# Shaping a minibinder against a fungal USP domain

A phenylalanine near the target's N terminus was the most distinctive residue of this site, ringed in the starting model by side chains from the binder's strand and three of its helices. The target was a USP domain-containing protein from Fomitopsidaceae, possibly a single domain of it.

Target sequence: MAFNVYQADNTKLGKNITVPTSQGQVDYQLVGVIYYGGHHFTCRIITPDGHIWMNDGRTMGGKCEYDGKVKVSEIDRLKSLGSRNMTVAVYLRVL

Starting minibinder, 88 residues: MDVVIIDTRSPLYKALLEAVKKALKESSEDSAERIRRVYRKLVRILREENDNGDPIVYEAIARDILSLLAVREGIDFEEILEKLAELQ

Modelled complex:
Amino acid sequence: MAFNVYQADNTKLGKNITVPTSQGQVDYQLVGVIYYGGHHFTCRIITPDGHIWMNDGRTMGGKCEYDGKVKVSEIDRLKSLGSRNMTVAVYLRVL
Amino acid sequence: MDVVIIDTRSPLYKALLEAVKKALKESSEDSAERIRRVYRKLVRILREENDNGDPIVYEAIARDILSLLAVREGIDFEEILEKLAELQ
């Protein structure tokens, strides 16, 4: 399934996850986070080089603001963006 | 919280990538409408395959999938976001 969506505990966010399947373990990496609050969504996009870009399509259009590099020791900072809480974590298959 | 898993090896991912590439070969206004059509189809697919919750969340997810696909495939993801921002 190309775009599976499932419910998860929002206290567990990781840079990488491993998902068991009937064919073995599949590794995924965090590539995006979506935030919700005040009836509006914002996001963070994580590029392959580990840099984070923020976007608010309503106020910024397609422009993004740089938000530093992803760091495992600081992964919890990605659970919110300003007053908005994480509502979606997006992972992409590594191999 | 929802977790979205993207499998870059799936036929659907590859079809989506080709649809995005095709949509971006045209002039600015036509390419934006073509990207919006790809986006709306993706929203339908997500809602139909996952049978979950509030439909507005699938709109946000689809927007992110397209931008992340662009990042992964070396397409200008800010241009994708700009074309989708015009839906607002």

The binder's N-terminal strand paired with target strands on both sides, around target Asn4 to Ala8 and Thr87 to Arg93. Its first two helices approached the phenylalanine, target Phe3, while the third and fourth lay across the target's sheet and nearby loops.

All structures were models, and computation, not experiment, decided whether a swap helped, hurt or left binding alone. Each candidate was made from, and compared with, the best design so far, called the parent. Swaps always refer to binder positions.

## L42V

Binder Leu42, in the second helix, rested against target Phe3. With valine there, predicted binding was essentially unchanged, and the parent stayed. Val42 still reached Phe3, and binder Ile45 now touched the ring too, suggesting that neighbors could compensate for a shorter side chain.

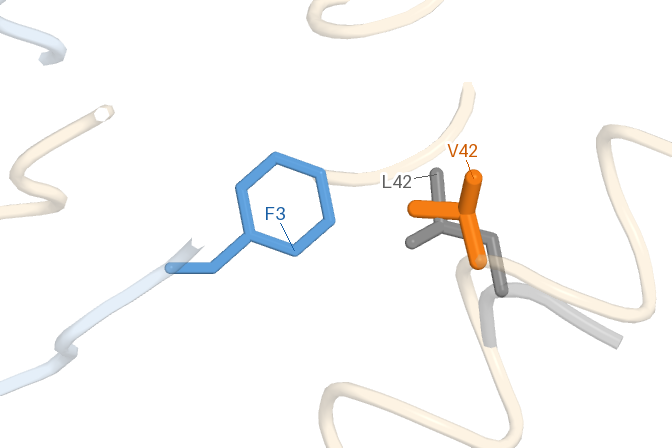
L42V beside target Phe3, with the old side chain in gray, the new one in orange and the target in blue. Here and below, any dashes link polar atoms that lie close in one sampled model; a bond that most other predictions lack is treated as absent in the text.

## D2M

In the binder's strand, Asp2 touched target Val5, hydrogen-bonded to Gln7 and paired through its backbone with Thr87 and Ala89. Methionine ranked about the same and was not adopted. It traded the Gln7 bond for contact with target Val88 and preserved the backbone pairing, which probably mattered more than the side chain.

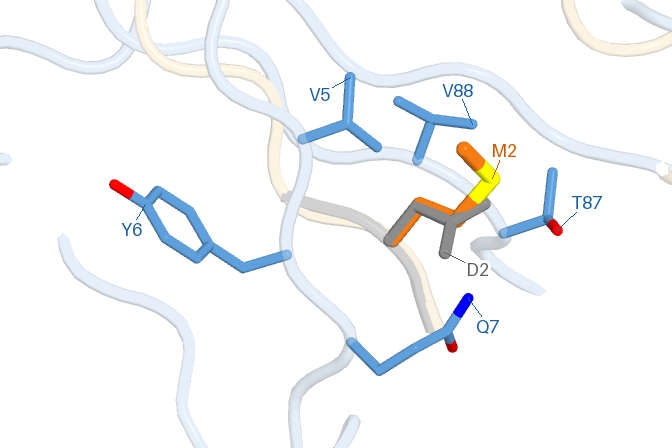
D2M near target Val5, Gln7, Thr87 and Val88.

## L68R

Binder Leu68, in the third helix, sat on target Val31 and Val90. Arginine was computed to be unfavorable and was dropped. It lay against target Val31 and Ile45 and hydrogen-bonded to the Val31 backbone, but lost Val90. That bond was probably poor payment for placing a charge on a hydrophobic patch.

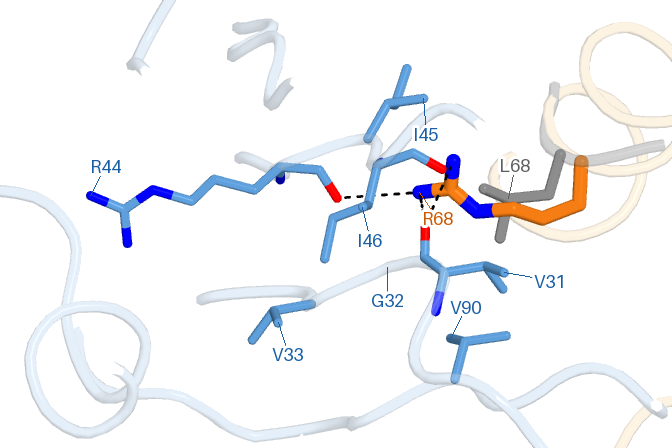
L68R among target Val31, Ile45 and Val90.

## L68I

The same binder leucine, over target Val31 and Val90, was next swapped for isoleucine. The modelled interface improved, and this candidate became the parent. Ile68 touched the same valines, so contacts alone did not explain the gain. Its branching nearer the backbone may have fitted the patch better.

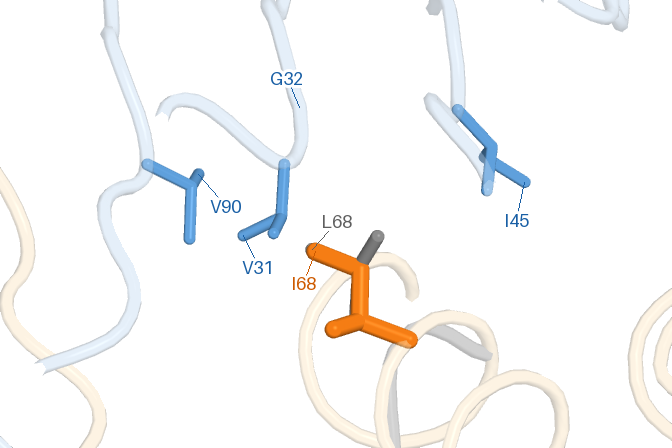
L68I with target Val31, Ile45 and Val90.

## D2W/V4F/N50T

Binder Asp2 contacted target Val5, Gln7 and Val88; its strand neighbor Val4 lay against target Val5, Val88 and Val90; and binder Asn50, in a loop, also touched Val5. The combined swaps ranked far worse and were discarded.

Trp2 lost Val88 and the hydrogen bond to Gln7, while Phe4 and Thr50 kept the old partners and the strand remained paired. Two large rings may have crowded the strand, but no single swap could be blamed.

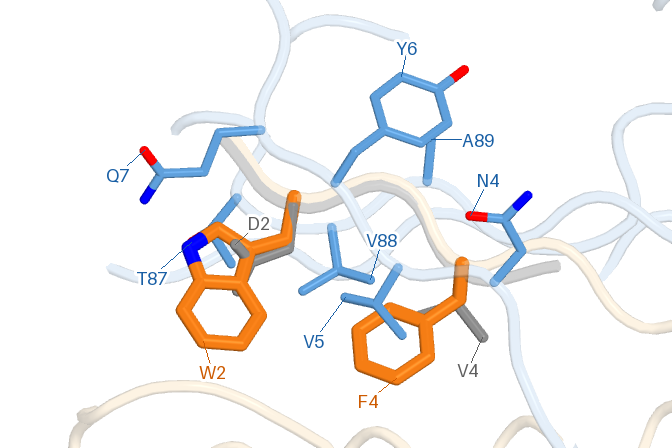
D2W and V4F near target Val5, Gln7, Val88 and Ala89.

## D64P

Binder Asp64, midway along the third helix, faced target Ile34 and Cys43. Proline was computed to be favorable and was carried forward. It touched the same residues, so the likely benefit was replacing a carboxylate with a small nonpolar ring against a nonpolar surface. Proline usually strains the middle of a helix, making this a result to generalize cautiously.

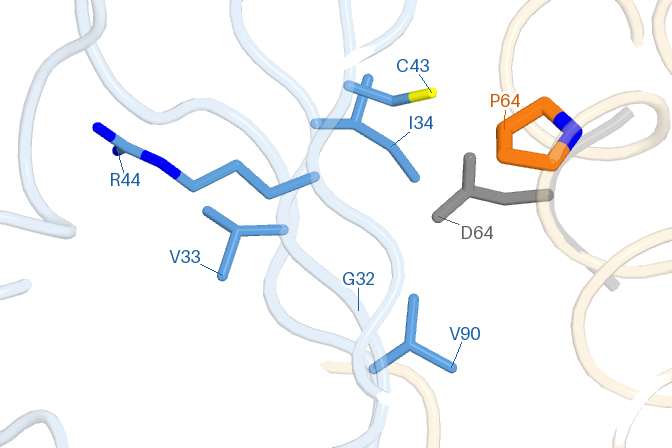
D64P facing target Ile34 and Cys43.

## D7L/L42M/L81Y

Binder Asp7, just past the strand, made a backbone hydrogen bond with target Ala2. Binder Leu42 touched target Phe3, and Leu81, in the fourth helix, lay against target Ile45, Asn55 and Gly62. Predicted binding was greatly reduced by these swaps, so the parent stood.

The pose shifted, and binder Met1 lost its backbone bond to target Ala8. Leu7 gave up Ala2 for target Tyr91, Met42 stayed on Phe3, and Tyr81 left Ile45 and Asn55 to lie against target Gly57, Gly61 and Gly62. Either displaced residue might have contributed to the decline.

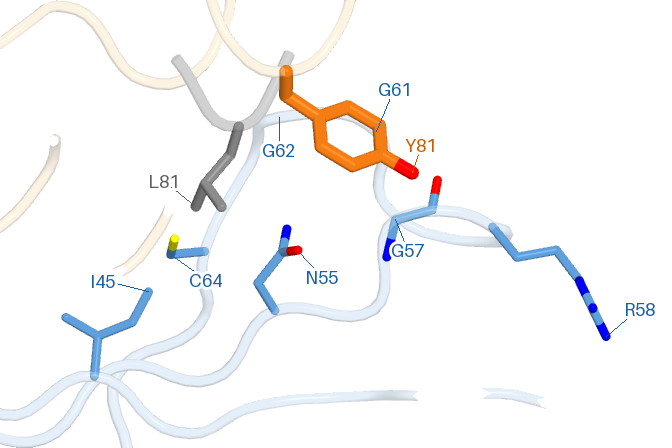
L81Y with target Ile45, Asn55, Gly57, Gly61 and Gly62.

## L81A

Here binder Leu81, spanning target Ile45, Asn55 and Gly62, was changed alone to alanine. The candidate ranked worse and was set aside. Ala81 reached only Gly62, and binder Arg63 lost its hydrogen bonds to target Asn55 and Gly61. Leucine apparently filled a space that a methyl group could not.

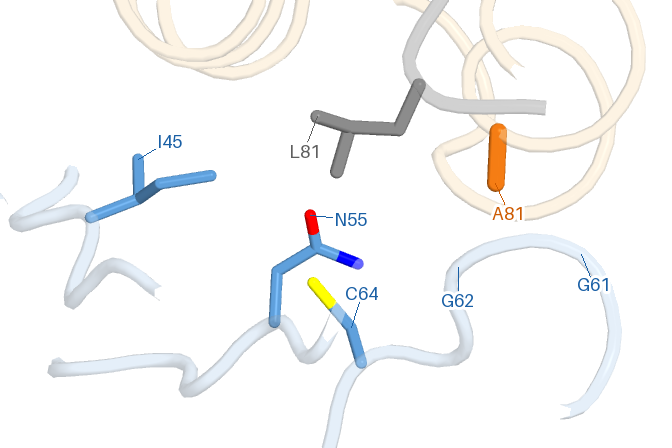
L81A near target Ile45, Asn55 and Gly62.

## N50I

In this parent, binder Asn50 hydrogen-bonded to the backbone of target Phe3 and Val5 and touched Asn4 and Val5. With isoleucine the modelled interface deteriorated, and asparagine was retained. Ile50 kept only the Val5 contact, and neighboring binder Glu49 let go of target Met1 and Ala2. An exposed backbone edge offers hydrogen bonds that a hydrocarbon cannot make, which likely explained the loss.

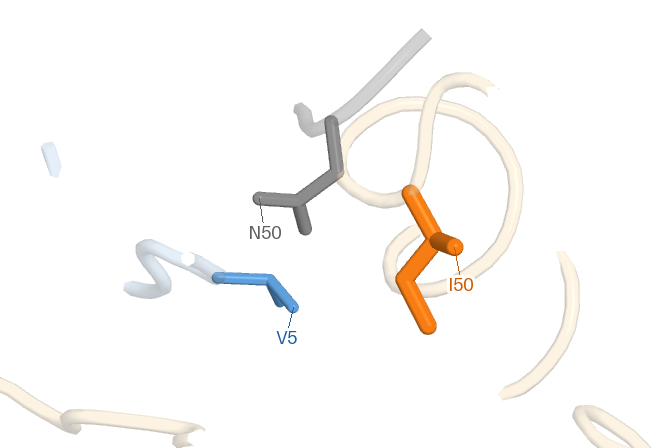
N50I beside target Val5, with the old binder superimposed on the new pose.

## R72V

Binder Arg72, at the end of the third helix, leaned on target Leu92. Valine reduced predicted binding and was not kept. It held Leu92 and added target Val31, but binder Val71 lost target Pro48 and binder Ile65 lost target Val90. The short, branched side chain may have altered how the helix sat.

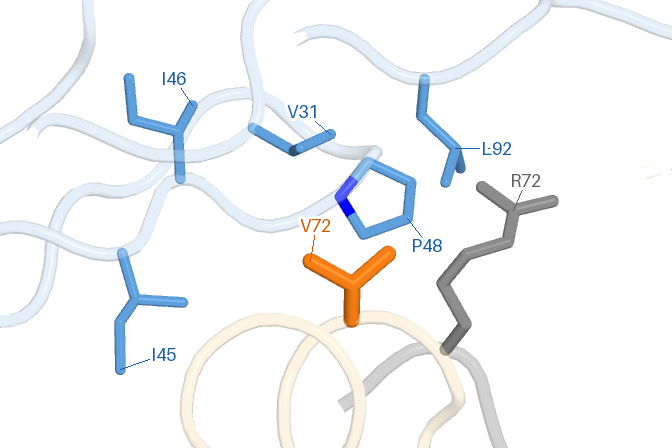
R72V near target Val31, Pro48 and Leu92, with the old binder overlaid on the new pose.

## I5L

Binder Ile5 paired through its backbone with target Asn4 and nestled against Tyr6, Tyr28 and Tyr91. The swap to leucine was computed to be neutral, leaving the parent in place. Leu5 kept those partners and added target Val19, so this aromatic cluster seemed to accept either isomer.

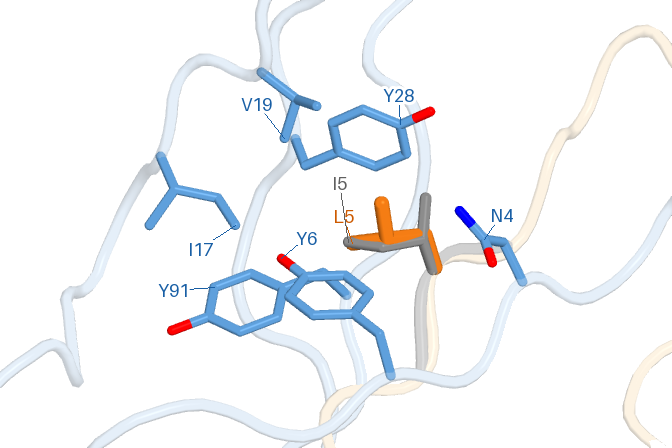
I5L among target Tyr6, Val19, Tyr28 and Tyr91.

## I5L/L12I/R72H

This candidate combined swaps at binder Ile5, among the target tyrosines; Leu12, in the first helix and only grazing target Ala2; and Arg72, on target Leu92. It ranked better and became the parent, with all three swaps.

Leu5 again added target Val19, and Ile12 settled against Ala2. His72 touched target Val31, Pro48 and Leu92 and hydrogen-bonded to the backbone of Ile46, which valine could not have done with its side chain. Since I5L alone was neutral, the gain probably involved the other swaps. Histidine's blend of packing and polarity was a plausible cause, but it was never isolated.

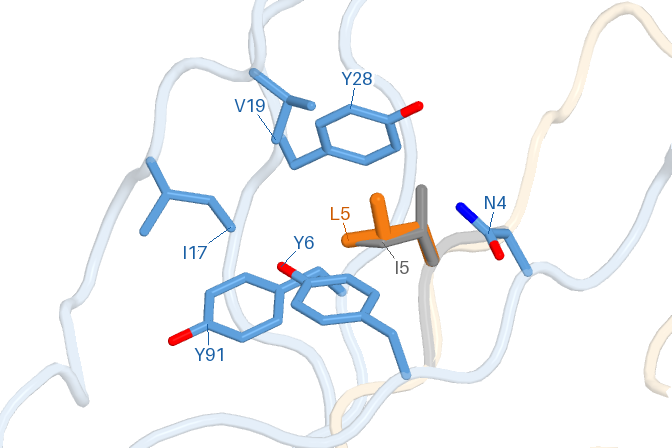
I5L, from the combined candidate, with target Tyr6, Val19, Tyr28 and Tyr91.

## I61Q

Binder Ile61, in the third helix, bridged target Ile34 and Val88. Glutamine was computed to be strongly unfavorable and was rejected. Gln61 touched the same residues but found no hydrogen-bond partner on the target. Burying an unsatisfied amide against these aliphatic side chains was the likely cost.

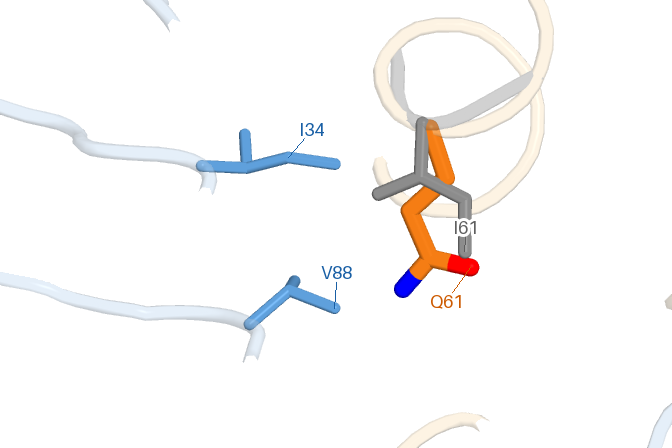
I61Q against target Ile34 and Val88.

## D2E

Binder Asp2 now touched target Val5 and paired with Thr87 and Ala89, without its earlier bond to Gln7. Glutamate left predicted binding about where it was, and the parent remained. The longer side chain restored the Gln7 hydrogen bond. As with methionine, that bond seemed to count for little, perhaps because water could replace it.

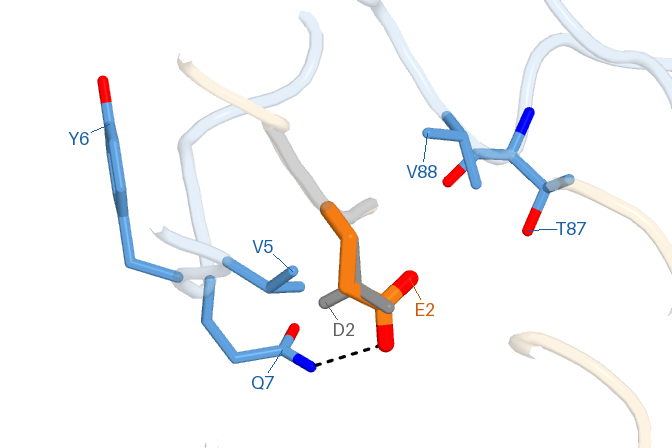
D2E near target Val5, Gln7 and Thr87.

## S10D

Binder Ser10, in the loop before the first helix, touched target Ala2. Aspartate ranked level with the parent and was not taken up. Asp10 lay against target Met1 and Ala2 and hydrogen-bonded to their backbone. At a presumably flexible chain end, such bonds may only have repaid the cost of shedding water.

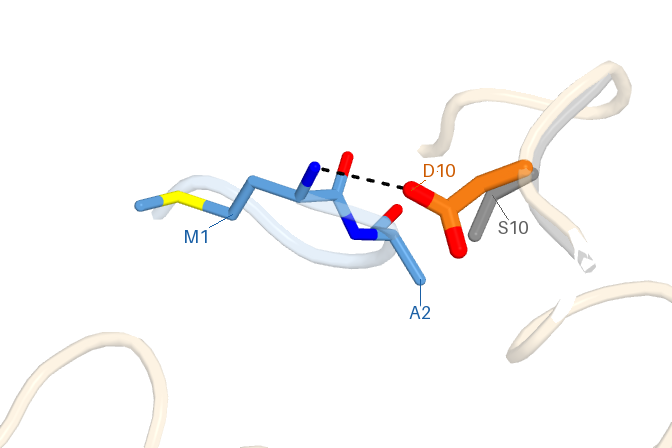
S10D beside target Met1 and Ala2.

## L16Y/I45L/L81T

Binder Leu16 and Ile45, in the first and second helices, both touched target Phe3, while binder Leu81 covered target Ile45, Asn55 and Gly62. After these swaps the modelled interface deteriorated sharply, and the parent was kept.

Binder Leu45 still met Phe3, but Tyr16 had no consistent contact with the target, and Thr81 reached only target Gly61 and Gly62. The retreat at position 81 echoed L81A, although the swaps' separate shares remained unknown.

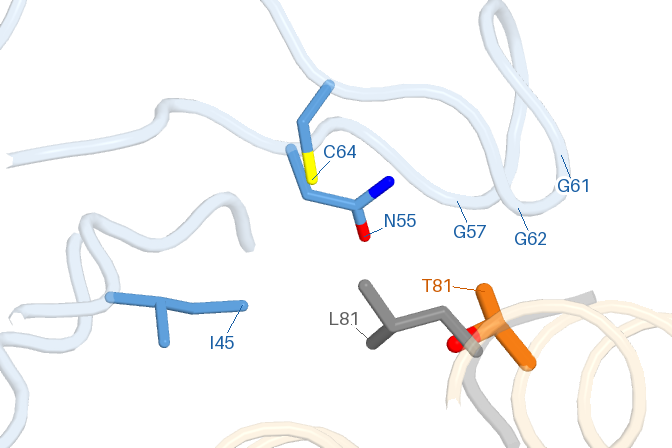
L81T near target Ile45, Asn55, Gly61 and Gly62.

## The resulting design

The best design was the I5L/L12I/R72H candidate, which had inherited D64P/L68I. It ranked far better than the start, and its interface was predicted with confidence.

Final sequence: MDVVLIDTRSPIYKALLEAVKKALKESSEDSAERIRRVYRKLVRILREENDNGDPIVYEAIARPILSILAVHEGIDFEEILEKLAELQ

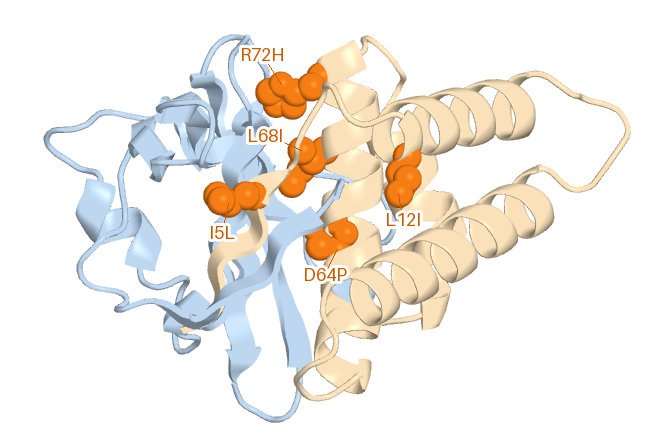
The final complex, with the target in pale blue, the binder in pale orange and side chains that differ from the start as orange spheres.

## What this target wanted from a binder

The predictions favored designs that kept the N-terminal strand paired with the target, with valine at binder position 4 and leucine or isoleucine at 5, among the target tyrosines. Aliphatic side chains at binder positions 6, 16, 42, 45, 46 and 65 surrounded target Phe3. Only position 42 of these was varied alone, and it tolerated valine.

The clearest predicted preferences lay over the target's sheet: isoleucine at binder position 61 against target Ile34 and Val88, proline over aspartate at 64 against Ile34 and Cys43, and isoleucine at 68 against Val31 and Val90. Leucine at 81, reaching target Ile45 and Asn55, also appeared to carry the interface. Polar groups suited exposed target backbone, as with binder Asn50 and, less certainly, His72.

The predictions argued against glutamine at binder position 61, charge at 64 or 68, shrinking 72 to valine or 81 to alanine, and a purely hydrophobic side chain at 50. Candidates that introduced large aromatics also ranked poorly, though always alongside other swaps. Extra hydrogen bonds from positions 2 and 10 brought no predicted gain.